# Minibinder mutations against a Corynebacterium IrrE N-terminal-like domain

A binder at this site has to cover hydrophobic helical side chains while accommodating the acidic and basic residues around them, whose charges are costly to shield from water. The target was an IrrE N-terminal-like domain-containing protein from Corynebacterium, possibly a single domain of it, and the binder was a 68-residue minibinder. All structures and binding outcomes here were computed by a predictive model, not measured.

Target sequence: MIDALIDVAEARGYQVRWHLGGPKAAWLPHQRAVTLRHGMSDADTLCALAHELGHAHYGDPPGCDPACEQRADRFAARLLISPVEYAAAERAYGPHAAHIAHELGVTVHLVHVWRTMTHIQITA

Starting binder: SEEELRALYARIRSLGPYIDMDNPDERSLFFGLLLRVNLAIETGEETAAEIRARPDYQEFRRIVDARQ

The two are predicted to dock like this:
Amino acid sequence: MIDALIDVAEARGYQVRWHLGGPKAAWLPHQRAVTLRHGMSDADTLCALAHELGHAHYGDPPGCDPACEQRADRFAARLLISPVEYAAAERAYGPHAAHIAHELGVTVHLVHVWRTMTHIQITA
Amino acid sequence: SEEELRALYARIRSLGPYIDMDNPDERSLFFGLLLRVNLAIETGEETAAEIRARPDYQEFRRIVDARQ
């Protein structure tokens, strides 16, 4: 999963850079680069990269506001979690977010983000 | 169109049984294509026809078609 997302990012002209210590990730618009902290779990790394690609897609400035962060989270959730794969995971392992997150290889936070979007879409 | 991209997603997913999930190169190719289609849905930056024309999609189809 992470290697495939890195390949997609690089094909779109973004650099993916790694560092020891510091923040989990960052979007550097002037360099067209996403940075990732080495040594994170696979799920943390995947979700961090997807979140920063959301910032890249929307052209967000450094230090964007909470609405812009929410938008990047929603982008990552849509990118990494499909309704078909979510339903299969829920059927196999039950409705608990931690079990679903583990099965999908994503963070619990991102499962919560995705659930908020799905409830909005279902009621609309 | 988003409808075409969603159909492409479903098609790629349905071909998953022909992928050797224990082979990391084949696993990465399969999930990479699913991610690419999802990204196209979210961004509108690629069409289904453009994805089908890509070398990675052609490689995926060559593997799958040889095993059907």

Each mutant was made from, and compared with, the best design so far, called the baseline.

## S28R

Binder S28, on helix 2, only grazed target D3 and A4. With arginine there, predicted affinity rose, and the mutant became the baseline. R28 lay against target D3 and formed a salt bridge with D7, suggesting that a long, positive side chain suited this acidic patch.

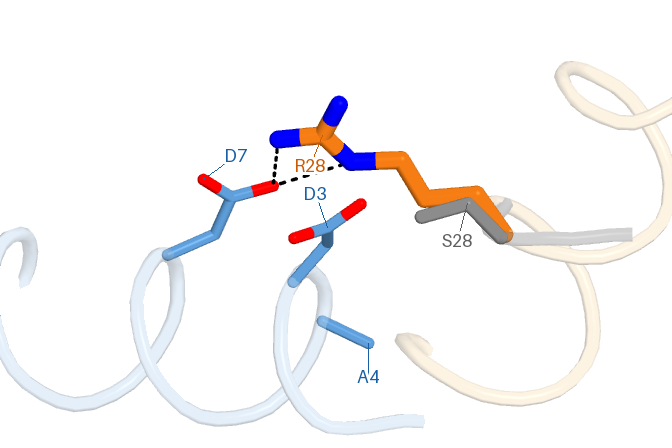
S28R beside target D3, A4 and D7, with the old side chain gray, the new one orange and target residues blue. Dashes in these pictures mark polar contacts in a single prediction; a bond that most other predictions lack is treated as absent in the text.

## R28D

Aspartate replaced binder R28, which touched target D3 and paired with D7. Predicted binding was far weaker, and R28 stayed. The mutant could not be placed reliably, plausibly because its carboxylate repelled the target's aspartates.

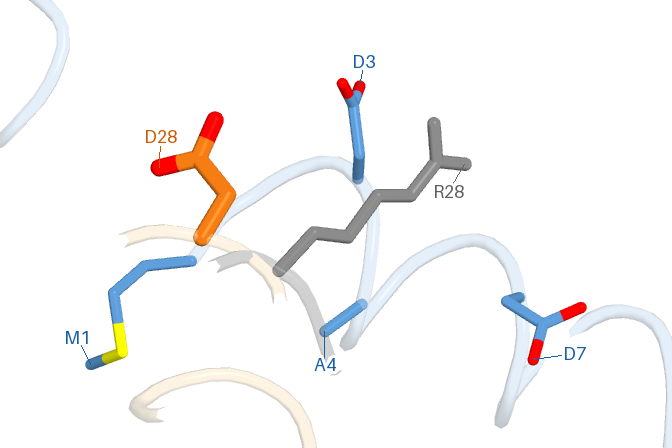
R28D with target M1, D3, A4 and D7.

## R28Y and N38W

Aromatic residues replaced binder R28, the partner of target D7, and binder N38, which touched target L79 from helix 2 and hydrogen-bonded to its backbone. The mutant was a far poorer predicted binder and was dropped. No dependable binding mode emerged. Lost polar bonds or added bulk at either position could have been responsible.

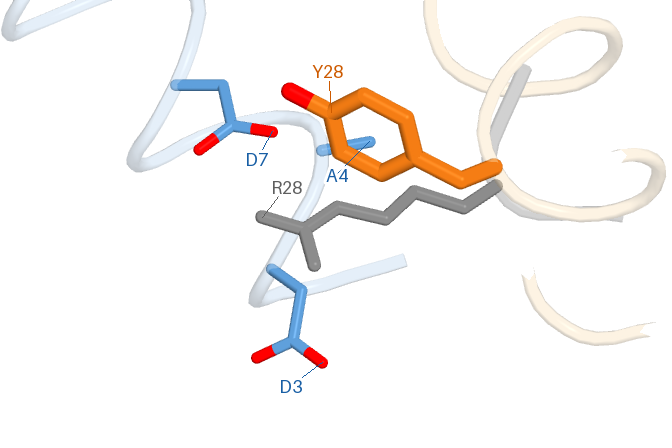
R28Y laid onto the earlier design's pose, near target D3, A4 and D7.

## R28S and E45A

Binder R28, paired with target D7, reverted to serine, while binder loop residue E45, paired with target R12, became alanine. Predicted affinity fell sharply, and neither mutation was kept. The binder's position became uncertain. Serine alone had been a smaller handicap in the starting design, so losing the E45 salt bridge probably added to the damage.

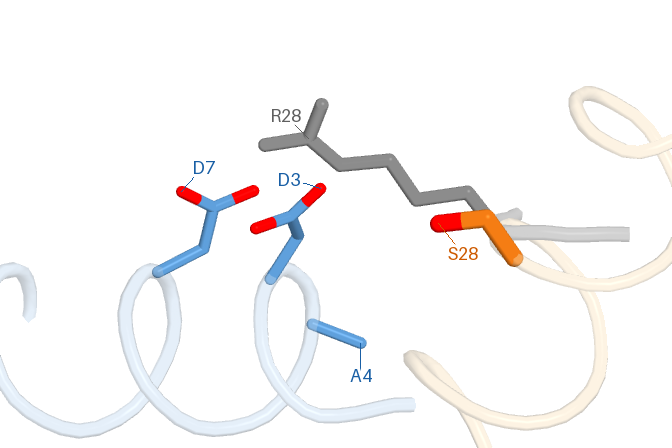
R28S with target D3, A4 and D7.

## R13L and R28S

Leucine replaced binder R13, which reached from helix 1 to touch target V84 and form a salt bridge with E85. Binder R28, the partner of target D7, again became serine. Predicted binding was much weaker, and the baseline stood. There was no reliable complex to inspect, but removing salt bridges from both helices may have left this design poorly anchored.

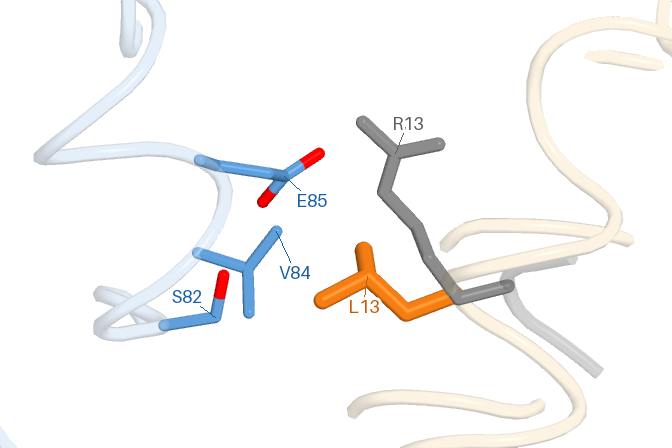
R13L with target S82, V84 and E85.

## Y9W

Binder Y9, on helix 1, touched and hydrogen-bonded to target S82. Tryptophan left predicted affinity essentially unchanged, so tyrosine stayed. W9 rested against target S82, V84 and E85 without the hydrogen bond, and the broader packing may have offset that loss.

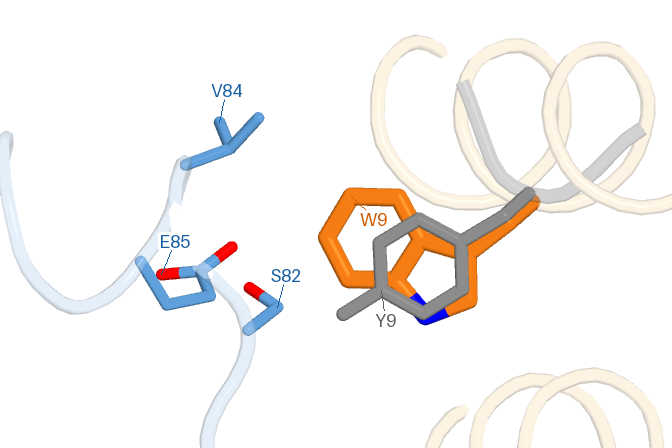
Y9W with target S82, V84 and E85.

## R28Q

Glutamine replaced binder R28, which contacted target D3 and D7. This was a poorer predicted binder and was set aside. Q28 touched target D3 and A4 and hydrogen-bonded to D7, but a neutral amide apparently could not match the salt bridge.

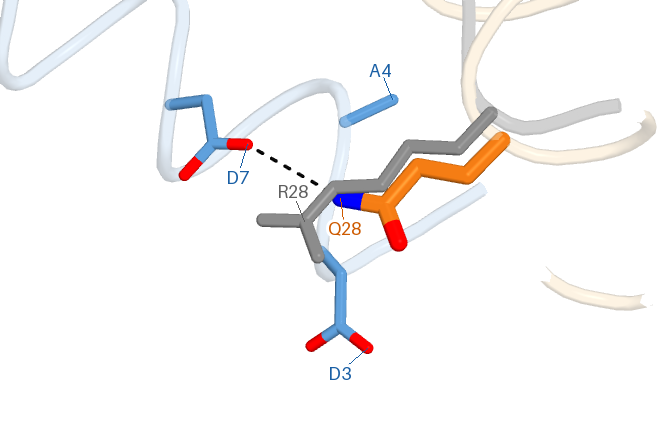
R28Q with target D3, A4 and D7.

## E42D

Binder E42, on helix 2, lay against target F75 and R78 and formed a salt bridge with the latter. When it was shortened to aspartate, predicted affinity fell steeply, and the baseline was retained. The mutant had no trustworthy placement. With the charge unchanged, reduced reach or packing was the likely cause.

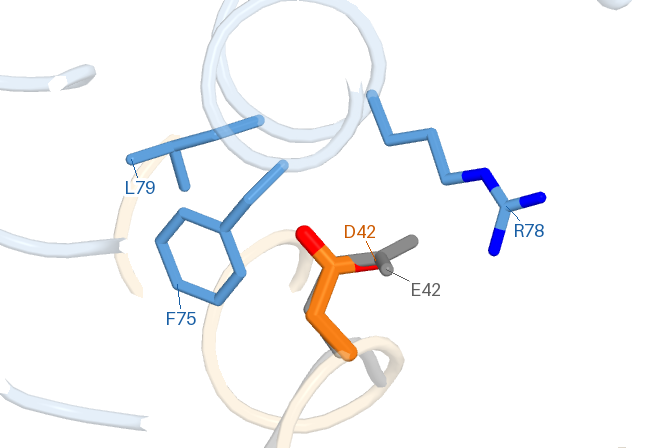
E42D laid onto the earlier design's pose, near target F75, R78 and L79.

## L39S

Serine replaced binder L39, a helix 2 residue nestled against target R12, F75 and L79. Predicted binding was far weaker, so leucine stayed. The model found no convincing arrangement, probably because a small polar residue left a gap in the hydrophobic middle of the interface.

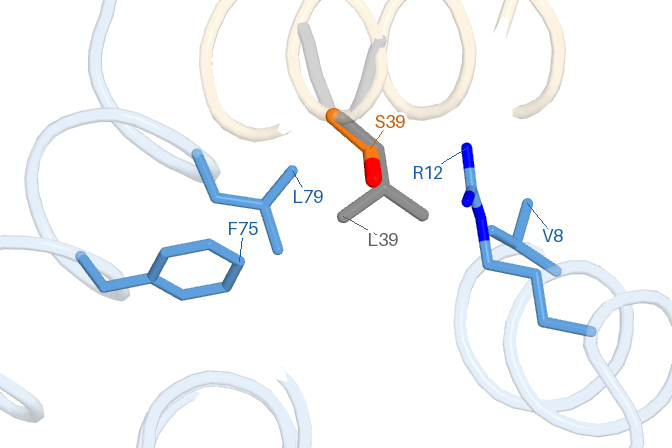
L39S laid onto the earlier design's pose, near target V8, R12, F75 and L79.

## T43W

Binder T43, at the end of helix 2, touched target H57 and F75. Tryptophan made a much poorer predicted binder and was not kept. The complex became uncertain, and the indole may have been too large for the space.

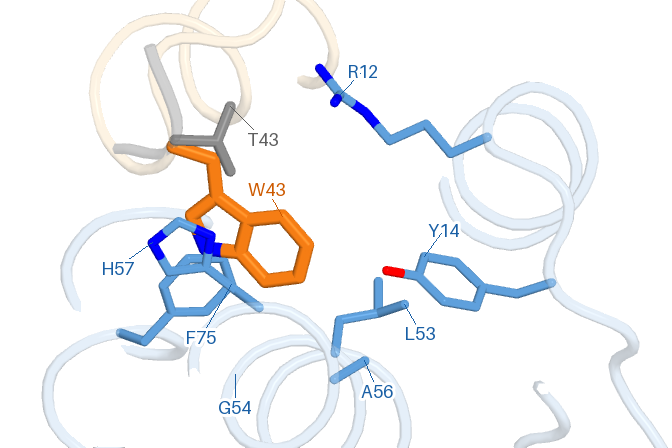
T43W laid onto the earlier design's pose, among target residues including R12, H57 and F75.

## E42I

Isoleucine replaced binder E42, which contacted target F75 and paired with R78. Predicted affinity rose sharply, giving a new baseline. I42 touched target F75 and R78 and also reached L79, while binder Y9 gained contact with target V84 and E85, including a hydrogen bond to E85. Covering the hydrophobic patch seemed to be worth more than the salt bridge.

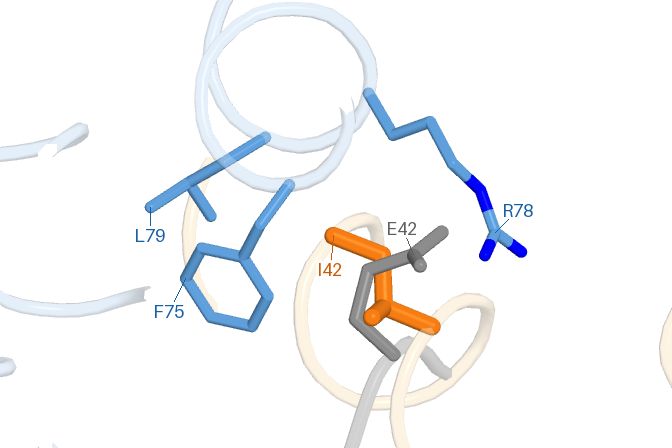
E42I with target F75, R78 and L79.

## S1G and R13L

The binder's N-terminal S1, which had no lasting target contact, became glycine. Binder R13, which touched target V84 and paired with E85, became leucine. Predicted binding was stronger, and both mutations were carried forward.

G1 made no consistent contact, and L13 touched target V84 and E85 without a salt bridge. Binder Y9 lost its hydrogen bond to target S82 and its contact with V84. These contacts did not explain the gain, and neither mutation could be credited alone. R13L had fared very differently alongside S28 and E42, suggesting that context mattered.

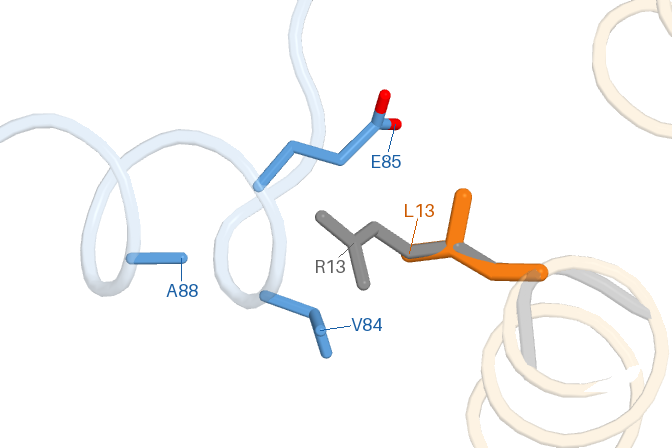
R13L with target V84, E85 and A88.

## Y9R and I42V

Arginine replaced binder Y9, which touched target S82 and hydrogen-bonded to E85, and valine replaced binder I42, which covered target F75, R78 and L79. The pair was dropped after a large fall in predicted affinity. R9 touched only target S82 and V42 no longer reached target L79, although binder T43 gained contact with target F75. Reduced packing at either mutated position could account for the result.

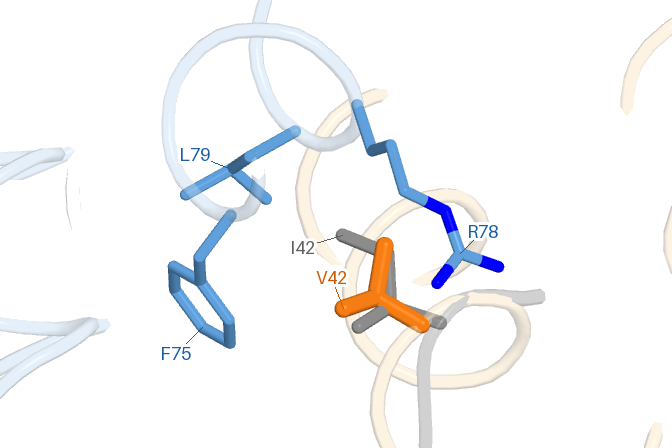
I42V with target F75, R78 and L79.

## Y9M and N38M

Methionine replaced both binder Y9, hydrogen-bonded to target E85, and binder N38, hydrogen-bonded to the backbone of target L79. The mutant was a far poorer predicted binder, leaving the baseline unchanged. M9 made no persistent contact, and M38 touched target L79 without the hydrogen bond. Either loss, or both, may have mattered.

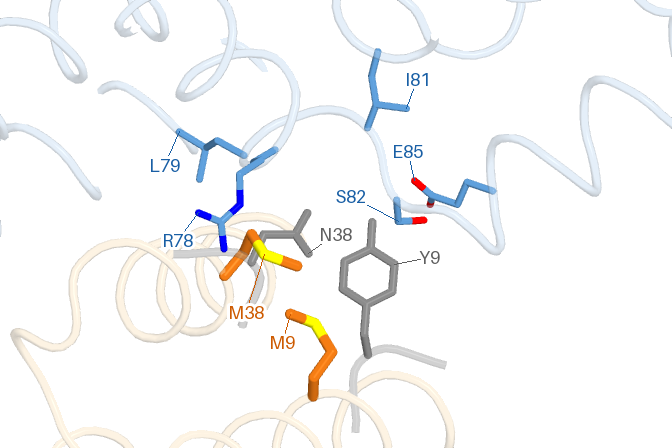
N38M and Y9M with target R78, L79, I81, S82 and E85.

## L13R and L34K

Binder L13, which lay against target V84 and E85, returned to arginine, and binder L34, on helix 2 with no regular target contact, became lysine. This was a better predicted binder and became the baseline.

K34 formed a salt bridge with target E85, while R13 touched target V84 and E85 without one. Binder Y9 regained its hydrogen bond to target S82 and its contact with V84. The new charge pair plausibly helped, but the mutations were not tested separately on this baseline.

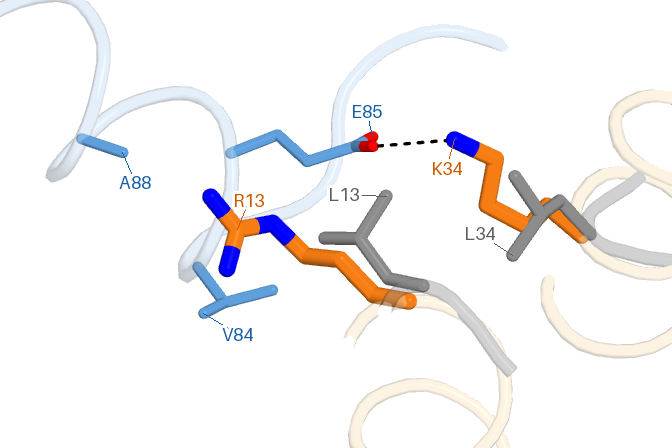
L13R and L34K with target V84, E85 and A88.

## R28H and T43E

Histidine replaced binder R28, which touched target D3 and A4 and paired with D7. Glutamate replaced binder T43, which touched target H57. Predicted binding was weaker, and neither was kept.

H28 retained the packing and hydrogen-bonded to target D7. E43 formed a salt bridge with target R12 and a hydrogen bond with H57, and binder F31 gained contact with target A4. These additions may not have repaid the loss of arginine's charge, or E43 may have carried its own desolvation cost.

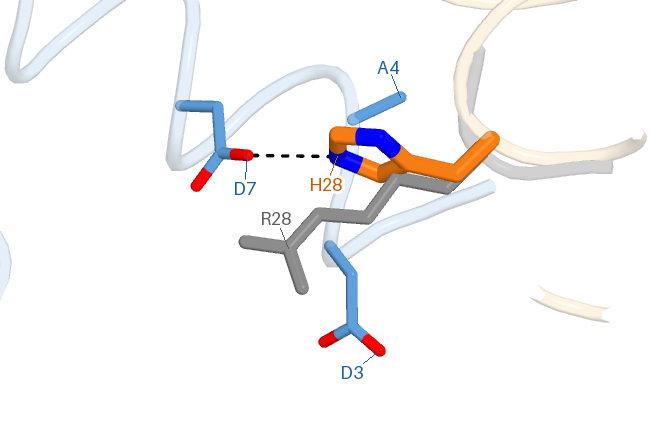
R28H with target D3, A4 and D7.

## L35H

Binder L35, in the middle of helix 2, sat against target A4, L5, V8 and L79. With histidine there, predicted affinity fell a long way, and leucine was retained. H35 touched only target A4 and L5, suggesting that a flat, polar ring fitted this aliphatic surface badly.

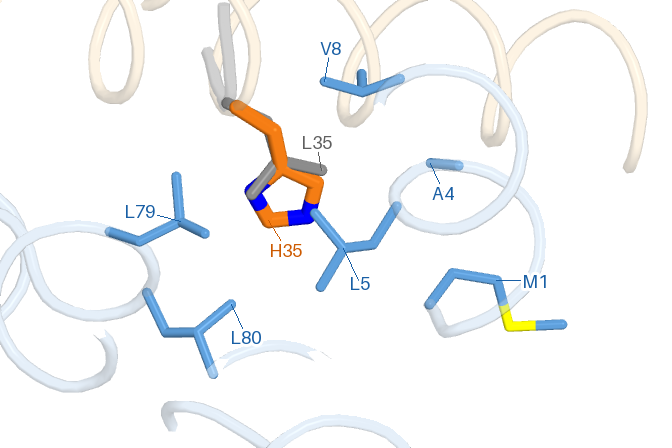
L35H with target M1, A4, L5, V8, L79 and L80.

## N38E

Glutamate replaced binder N38, which touched target L79 and hydrogen-bonded to its backbone. The result was a poorer predicted binder, and asparagine stayed. E38 still touched target L79 but hydrogen-bonded to target S82 instead, while binder Y9 lost its own bond to that serine. A carboxylate cannot donate a hydrogen bond to a backbone carbonyl as an amide can, which may explain the preference.

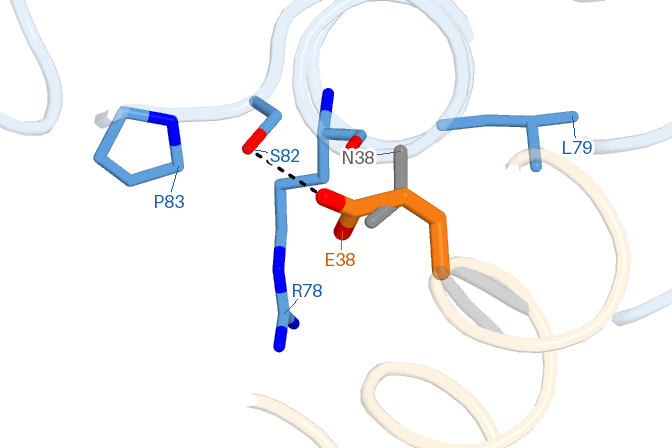
N38E with target R78, L79, S82 and P83.

## S1G, S28R, L34K and E42I together

The best design overall carried these four mutations. It was a far better predicted binder than the start, and its interface was modelled with confidence.

Final binder: GEEELRALYARIRSLGPYIDMDNPDERRLFFGLKLRVNLAIITGEETAAEIRARPDYQEFRRIVDARQ

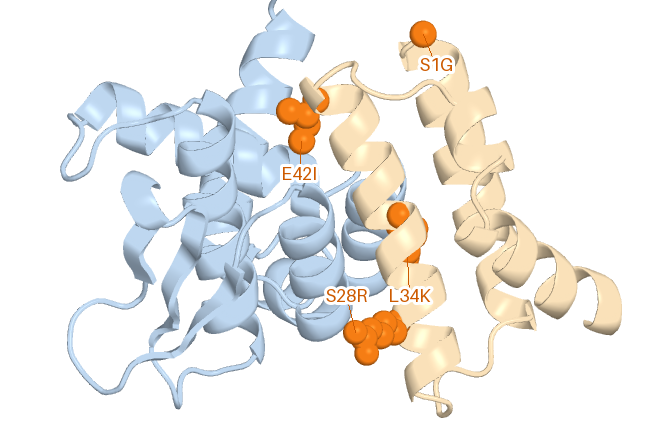
The whole final complex, with the target pale blue, the binder pale orange and side chains that differ from the start as orange spheres.

## What the predictions favored

The predictions favored a hydrophobic face on binder helix 2, with L35, L39 and I42 converging on target L79 and covering its neighbors, including V8 and F75. Beside these, they preferred an amide at binder position 38 to bond with the target backbone. An aromatic residue, tyrosine or tryptophan, served at binder position 9, while position 13 accepted arginine or leucine depending on context.

Around the rim, the favored design matched charges, pairing binder R28 with target D7, binder K34 with target E85 and binder E45 with target R12. The evidence was clearest for R28, as the other two changed only in double mutants.

The predictions disfavored an acid at binder position 28 or 38, polar replacements for L35 or L39, and a bulky ring at 43. At binder position 42, they favored hydrophobic isoleucine over either acid, even though glutamate could pair with target R78.